Engineering a nanobody against bacterial PurS

The target was PurS, a bacterial subunit of the purine biosynthesis enzyme phosphoribosylformylglycinamidine synthase. The site was a largely acidic surface formed by one face of a helix and the neighbouring C-terminal strand.

Target sequence: MLKAKVNVTLKKSILDPQGSAVEKALRSMDYPVHSVRIGKFMEVTLNEESKEKATQVMDEICRKLLSNPVIEDYTFELED

Starting nanobody (VHH, 126 residues): QVQLQESGGGLVQAGGSLRLSCAASGSSRVIYYMGWYRQAPGKEREFVAGINILGGAAYADSVKGRFTISRDNAKNTVYLQMNSLKPEDTAVYYCAVALTWRQGRVPQGEEYYDYWGQGTQVTVSS

Folding the sequences together gives this model.
């Protein structure tokens, strides 16, 4: 089975209220933090043995379900 | 952990051809992008060509029509066929690979490539 490690993050132009809340909290504790942005990490285990087919499947599910392509970017790595 | 072994460089007359090869070994992760950069003396290293695991390729404008990139996924090997070589193509050519899928688009910035070869010299004499 192949395992995909997926990162989904908001596009830079999109407001991140959760990140801003953490950022404010850190500054109130006197940490020298300029900004915080929060993303999602997912591990997906696939029943596909073909690396090329698994890449196509992962790209499709990232576009259709695991991210919102209007406001988010995604990347993934695939390993045996 | 990934090791890159380049070969195929050398001296060739203008108008000639060379074929570069680069074999990647030691990776448990899928190599999504393989590519070539070059650096002439006194210049910054520049993108030449890159190819994704599905066969999509990108080329620098200066080499389009003369260079062809290809890869053999079973061998984790990338090839650069260089035809109609010019003295301006003289440089050290570096193989580079990237392990992160970025929506299929071949990255052209050096920061996106995870592992680099030691380089092979290509010299085109006039």
């Amino acid at each position: 089975m192949l395992k995909a490690k997926v990162n989904v993050t908001l596009k830079k132009s999109i407001l991140d209220p959760q990140g801003s809340a953490v950022e404010k909290a850190l500054r109130s504790m006197d940490y020298p933090v300029h900004s915080v942005r929060i993303g999602k990490f997912m591990e997906v285990t696939l029943n596909e043995e073909s690396k090329e087919k698994a890449t196509q499947v992962m790209d499709e599910i990232c576009r259709k379900l695991l991210s919102n392509p209007v406001i988010e970017d995604y990347t993934f790595e695939l390993e045996d | 952990q990934v090791q890159l072994q380049e070969s195929g460089g050398g001296l060739v007359q203008a108008g000639g051809s060379l074929r570069l090869s680069c074999a990647a070994s030691g990776s448990s992760r899928v190599i999504y992008y393989m590519g070539w950069y070059r650096q002439a003396p006194g210049k910054e290293r520049e993108f030449v060509a890159g190819i994704n695991i599905l066969g999509g390729a990108a080329y620098a404008d200066s080499v389009k029509g003369r260079f062809t990139i290809s890869r053999d996924n079973a061998k984790n090997t990338v090839y650069l066929q260089m035809n109609s070589l010019k003295p301006e193509d003289t440089a050290v050519y570096y193989c580079a690979v990237a392990l992160t899928w970025r929506q299929g688009r071949v990255p052209q910035g050096e920061e996106y490539y995870d592992y680099w070869g030691q380089g092979t010299q290509v010299t085109v004499s006039s």

All structures and binding effects described here were computed rather than measured. Residues are numbered sequentially along each chain, not by an antibody convention. Each variant was made by editing the parent, meaning the best nanobody so far, and its edits were carried forward only if it improved on that parent.

1. The edit W101V replaced a CDR3 tryptophan that lay against target Thr55 and Phe76, hydrogen-bonded to Asp59 and paired with the Phe76 backbone. The edit compromised predicted affinity. Valine kept the Phe76 contacts but did not reach the helix, and binder Tyr32 also lost contacts. The large ring probably served to bridge helix and strand.

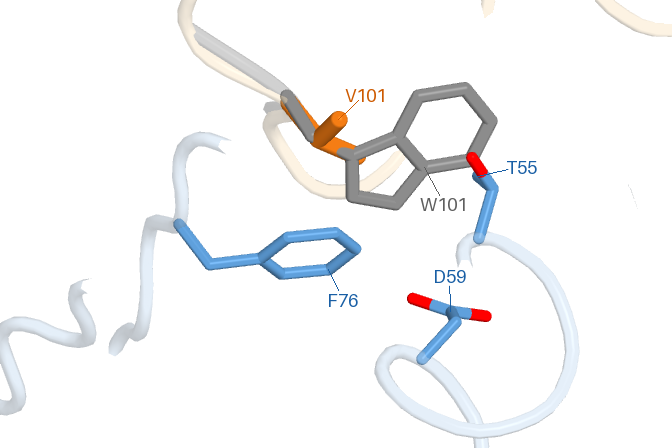
W101V beside target Thr55, Asp59 and Phe76, with the old side chain gray, the new one orange and target residues blue. Each close-up shows one of several predicted models, with close polar atoms joined by dashes; the description keeps to bonds found in a majority of the models.

2. The binder was changed by L54S in CDR2, where leucine touched Glu52 and Gln56 of the target helix. No net effect on predicted binding followed. Serine made no steady contact, and the binder's framework residue Asn73 lost its hydrogen bond to target Glu52. These contacts apparently contributed little in this parent.

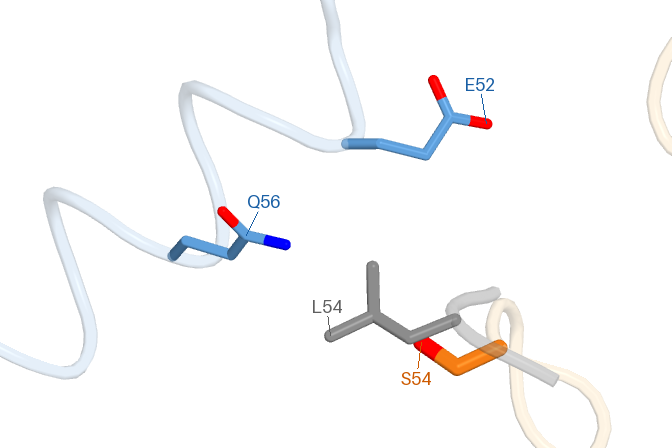
L54S beside target Glu52 and Gln56.

3. Y32W/W101N altered both Trp101 and the CDR1 tyrosine, which hydrogen-bonded to target Thr55 and lay along Phe76, Glu77 and Leu78. Modelling suggested that the pair severely hindered recognition. The variant could not be placed reliably on the target, so its contacts were unknown, and the loss could not be assigned to either edit.

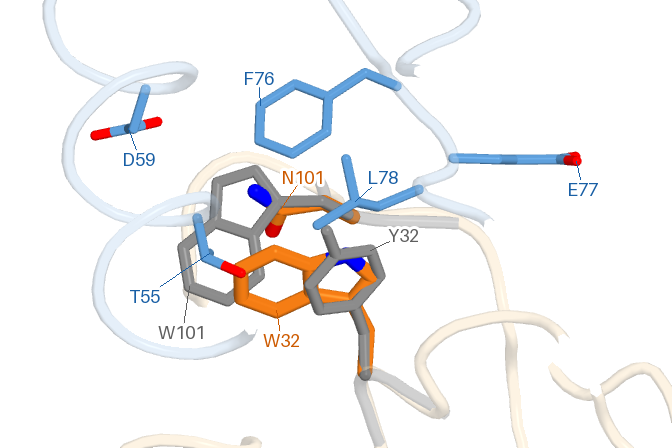
Y32W/W101N laid onto the parent's pose, with target Thr55, Asp59, Phe76, Glu77 and Leu78.

4. V30I/R102K changed a CDR1 valine that touched target Lys51 and Leu78 and paired with the Leu78 backbone, along with a CDR3 arginine that grazed target Thr75. The calculation placed this variant below the parent. Ile30 kept the packing but lost the backbone hydrogen bond, binder Ser28 lost its own to target Asp80, and binder Lys102 remained peripheral. Disturbed backbone pairing was a plausible cause, although the edits were not separated.

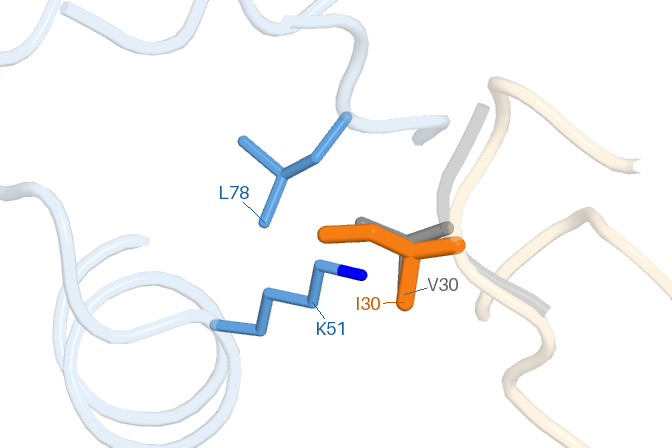
V30I beside target Lys51 and Leu78.

5. Q103G removed a CDR3 side chain that rested on target Tyr74. Introduced into the parent, it produced a gain in predicted binding and was carried forward. Glycine only brushed target Asp59 and Tyr74. Binder Tyr32 gained a hydrogen bond to the target's Leu78 backbone and binder Arg102 settled against target Thr75, but CDR1 lost its backbone pairing. These mixed changes did not clearly explain the gain.

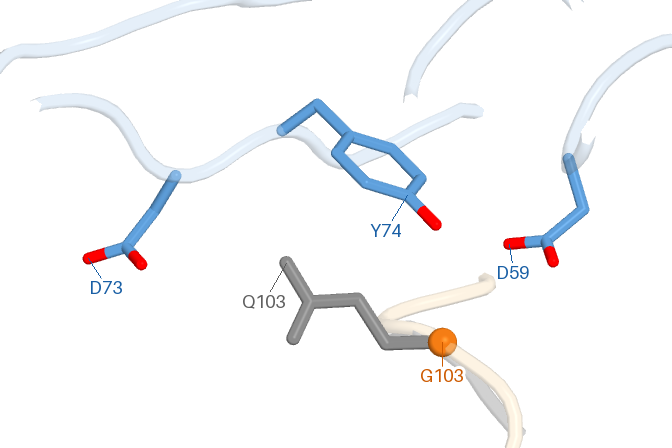
Q103G beside target Asp59, Asp73 and Tyr74.

6. W101Q put glutamine in place of the tryptophan spanning target Thr55, Asp59 and Phe76. Predicted binding went down sharply, and no dependable pose emerged. Glutamine can donate a hydrogen bond, as tryptophan does, but it probably could not replace the broad, rigid surface of the indole ring.

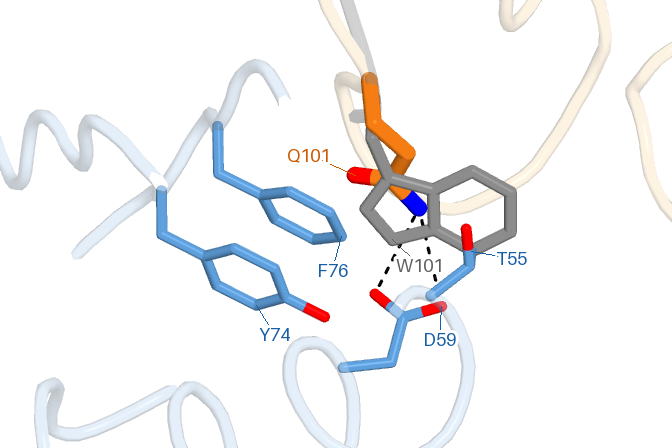
W101Q beside target Thr55, Asp59, Tyr74 and Phe76.

7. Y32W enlarged the tyrosine that contacted target Thr55, Phe76 and Glu77 and hydrogen-bonded to the Leu78 backbone. The edit greatly compromised predicted affinity, even with binder Trp101 intact. The pose was too uncertain to read, but the space between helix and strand may have been too tight for a second indole.

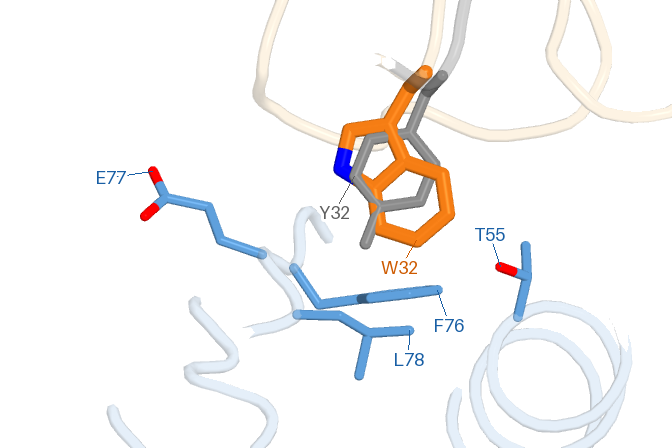
Y32W beside target Thr55, Phe76, Glu77 and Leu78.

8. The binder was changed by S28T/R29F in CDR1, where serine had no stable contact and arginine formed a salt bridge with target Glu77. Predicted binding was enhanced, and this variant became the parent. Phe29 lay across target Glu77 and Glu79, while binder Thr28 and Val30 made backbone hydrogen bonds to target Asp80 and Leu78, respectively. The restored pairing may have helped, as may contact between the ring and the glutamates' methylene groups, but neither edit could be credited alone.

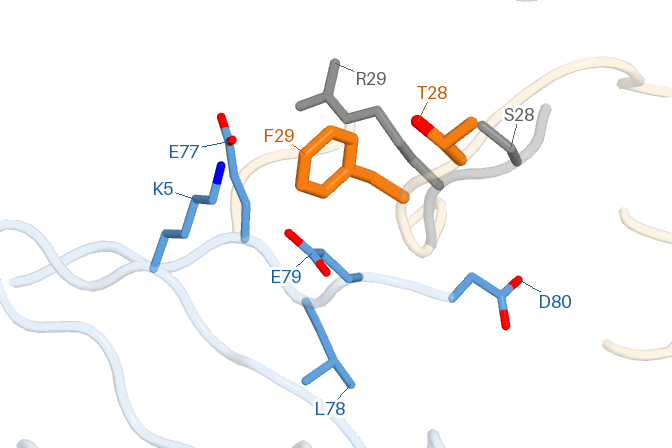
S28T/R29F beside target Lys5, Glu77, Leu78, Glu79 and Asp80.

9. T100I replaced a CDR3 threonine that touched target Thr75 and Glu77 and hydrogen-bonded to the latter. The prediction placed it below the parent. Isoleucine retained only the Thr75 contact. Both side chains are beta-branched, so the likely cost was the missing hydroxyl, a good partner for a carboxylate.

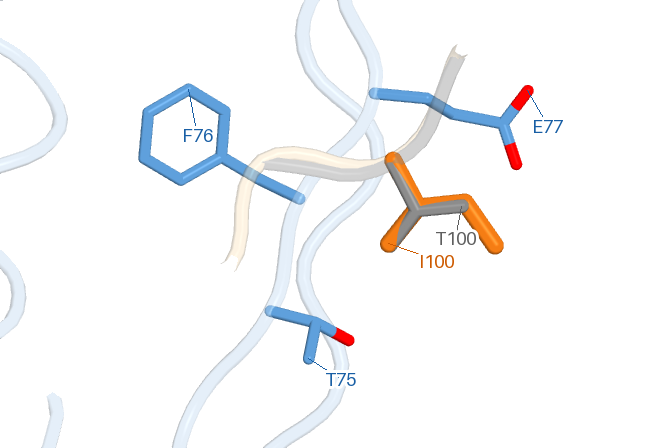
T100I beside target Thr75, Phe76 and Glu77.

10. F29K exchanged the ring lying over target Glu77 and Glu79 for lysine. In the parent, it produced a loss in modelled binding. Lysine formed a salt bridge with Glu77 but gave up the packing, and binder Tyr32 lost its hydrogen bond to target Thr55. A charge on a slender, flexible chain apparently did not substitute for a flat group here.

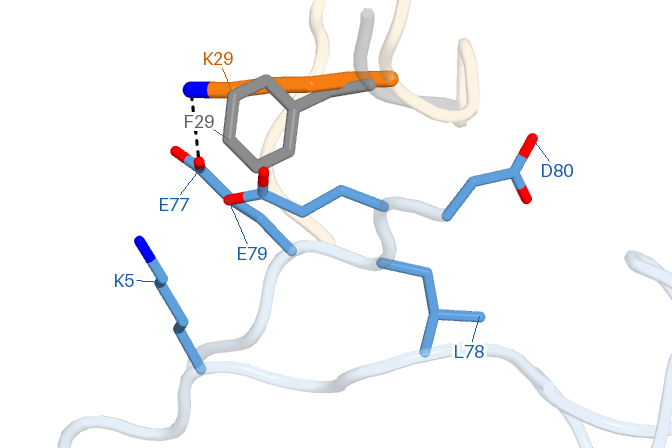
F29K beside target Lys5 and Glu77 through Asp80.

11. G103K added a long side chain where glycine had only skimmed target Asp59. Predicted binding stayed put, so glycine was retained. Lysine lay against target Tyr74 and formed a salt bridge with Asp73, but also approached target Lys11. Attraction and repulsion may have cancelled.

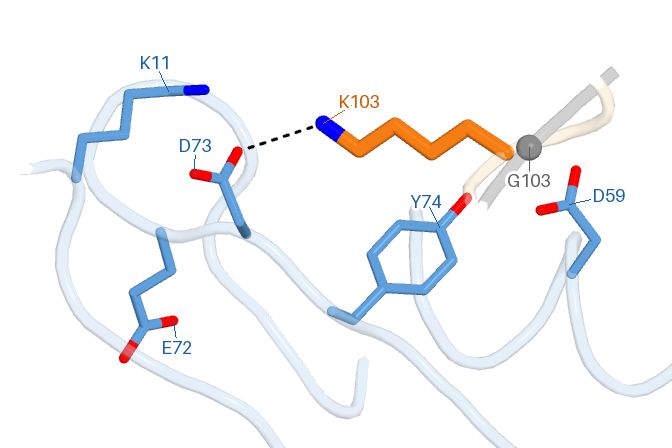
G103K beside target Lys11, Asp59, Glu72, Asp73 and Tyr74.

12. L99N replaced a CDR3 leucine in glancing contact with target Phe76 and Glu77. The edit spared predicted affinity and was not kept. Asparagine made the same marginal contacts, suggesting that this position lay too far from the target for its polarity to matter much.

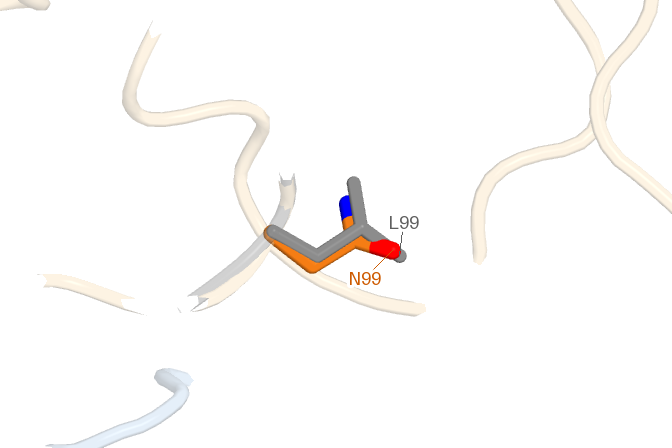
L99N, with no target residue near enough to be drawn.

13. The binder was changed by F29Y/Y32D. Its Phe29 had covered target Glu77 and Glu79, while its Tyr32 had hydrogen-bonded to target Thr55 and touched Phe76 and Leu78. A large impairment of predicted binding followed. Tyr29 contacted target Glu79 and the Asp80 backbone, and Asp32 formed a salt bridge with target Lys51, but CDR1 lost its backbone pairing. A carboxylate in a partly nonpolar site flanked by acidic residues was a plausible cause, though this variant did not isolate it.

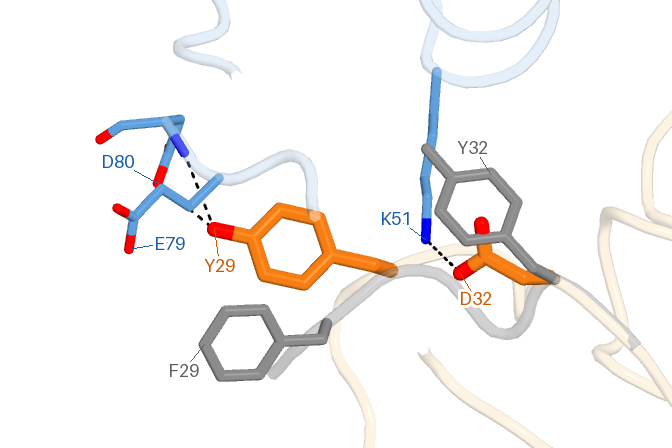
F29Y/Y32D with the parent laid onto the new pose, beside target Lys51, Glu79 and Asp80.

14. Y32L removed the same tyrosine, with its hydrogen bond to target Thr55 and its contacts with Phe76 and Leu78. Modelling suggested that the edit enhanced recognition, and it was carried forward. Leucine touched Thr55 and Phe76 only lightly, while binder Leu54 gained contact with Thr55. The contacts alone did not explain the improvement; a smaller, uncharged side chain may have let the surrounding loops settle more comfortably.

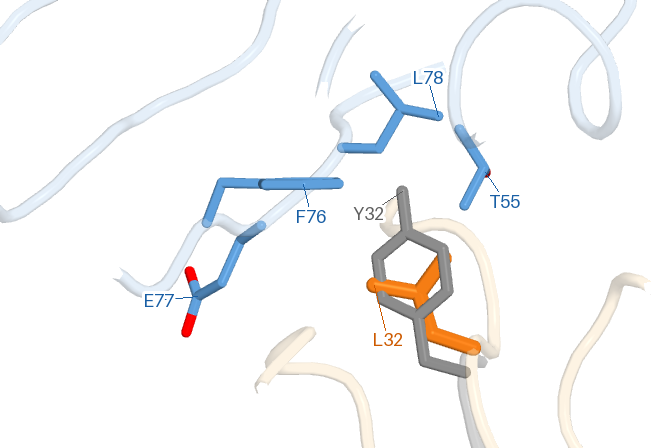
Y32L beside target Thr55, Phe76, Glu77 and Leu78.

15. W101Q was made in the new parent, whose tryptophan still contacted target Thr55, Asp59 and Phe76. The calculation placed the variant far below that parent. Glutamine kept the packing and backbone hydrogen bond with Phe76 but lost the helix contacts, much as valine had. Holding the strand alone again appeared insufficient.

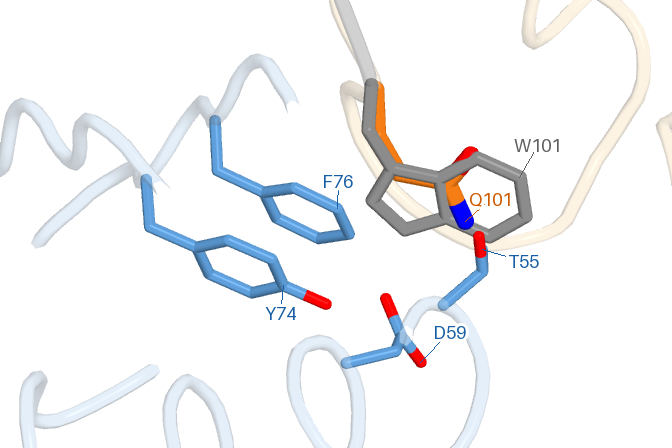
W101Q beside target Thr55, Asp59, Tyr74 and Phe76.

16. F29R/V106I replaced the ring over target Glu77 and Glu79 and a CDR3 valine with no lasting target contact. Introduced together, the edits produced no net change in predicted binding and were not retained. Arg29 formed a salt bridge with target Glu77, Ile106 stayed out of the interface, and binder Thr28 lost its backbone bond to target Asp80. Arginine's flat guanidinium group may have replaced the ring better than lysine had, although the second edit left this uncertain.

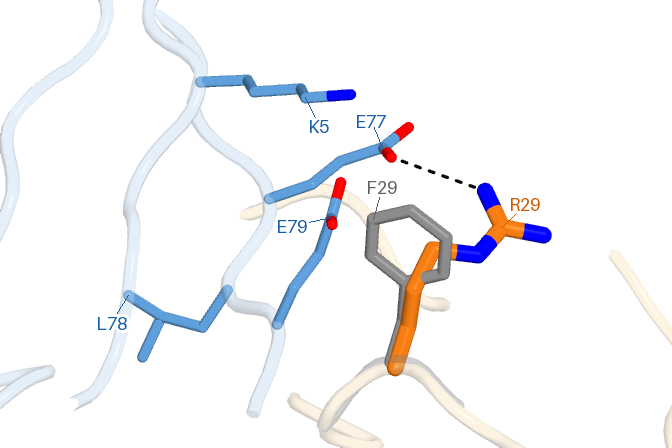
F29R beside target Lys5, Glu77, Leu78 and Glu79.

17. T28V/L54F changed the threonine paired with the backbone of target Asp80 and the leucine resting on target Glu52, Thr55 and Gln56. Predicted binding went down. Both new residues kept these contacts, and binder Leu32 and Ile53 gained others on the helix, so the contacts did not account for the loss. Either the missing hydroxyl or the bulkier ring could have been responsible.

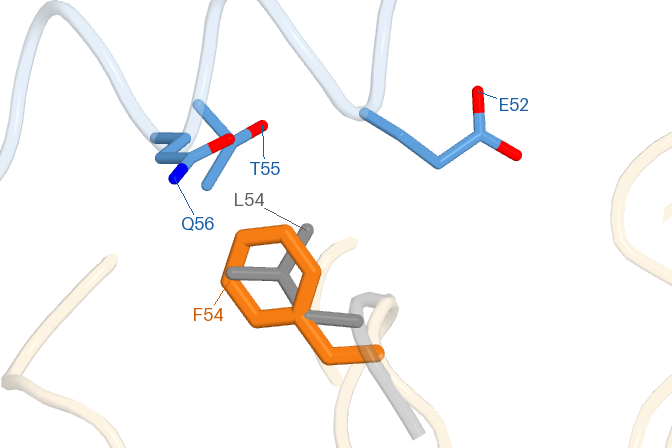
L54F beside target Glu52, Thr55 and Gln56.

18. F29Y added a hydroxyl to the ring lying across target Glu77 and Glu79. The edit left predicted affinity about the same and was not kept. Tyrosine preserved the packing and added a hydrogen bond to target Lys5, which perhaps only replaced bonds to water. This tolerance pointed to Y32D as the main liability in variant 13, although the parents differed.

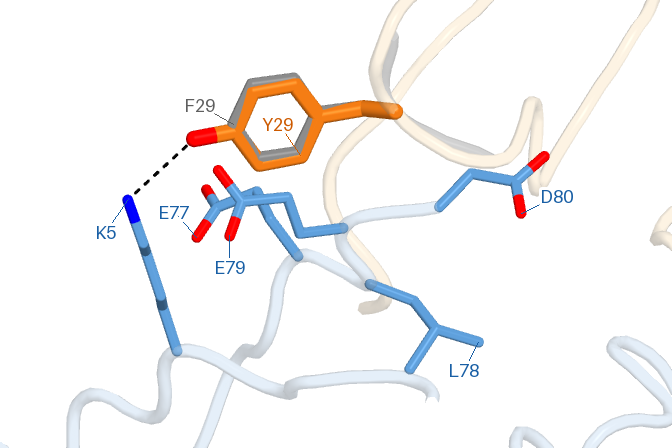
F29Y beside target Lys5 and Glu77 through Asp80.

The best design was variant 14, which carried S28T/R29F/Y32L/Q103G. It had a confidently modelled interface and was predicted to bind far better than the starting nanobody.

Final sequence: QVQLQESGGGLVQAGGSLRLSCAASGSTFVILYMGWYRQAPGKEREFVAGINILGGAAYADSVKGRFTISRDNAKNTVYLQMNSLKPEDTAVYYCAVALTWRGGRVPQGEEYYDYWGQGTQVTVSS

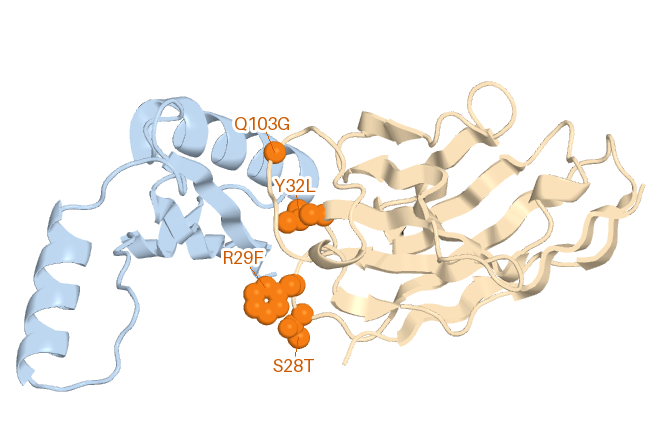
The final complex, with the target pale blue, the binder pale orange and the side chains that differ from the start as orange spheres.

The predictions favored a binder that held the helix and the C-terminal strand of PurS together. Binder Trp101 was central, spanning target Thr55, Asp59 and Phe76, and every replacement fared worse. Beside it, Thr100 supplied a hydroxyl for target Glu77. In CDR1, Thr28 and Val30 paired with the target backbone at Asp80 and Leu78, while position 29 suited a flat side chain: phenylalanine, tyrosine or probably arginine. Position 32 did best with the moderately sized, nonpolar leucine, and position 103 with glycine or lysine. Binder Ile53, Leu54 and Asn73 lined the target helix, although serine was tolerated at 54 in the starting design.

The predictions disfavored shrinking binder Trp101, placing tryptophan or probably aspartate at 32, and using isoleucine at 100 or lysine at 29. The pairs V30I/R102K and T28V/L54F were also unfavorable. Acidic as the site was, no variant that added a salt bridge improved on its parent.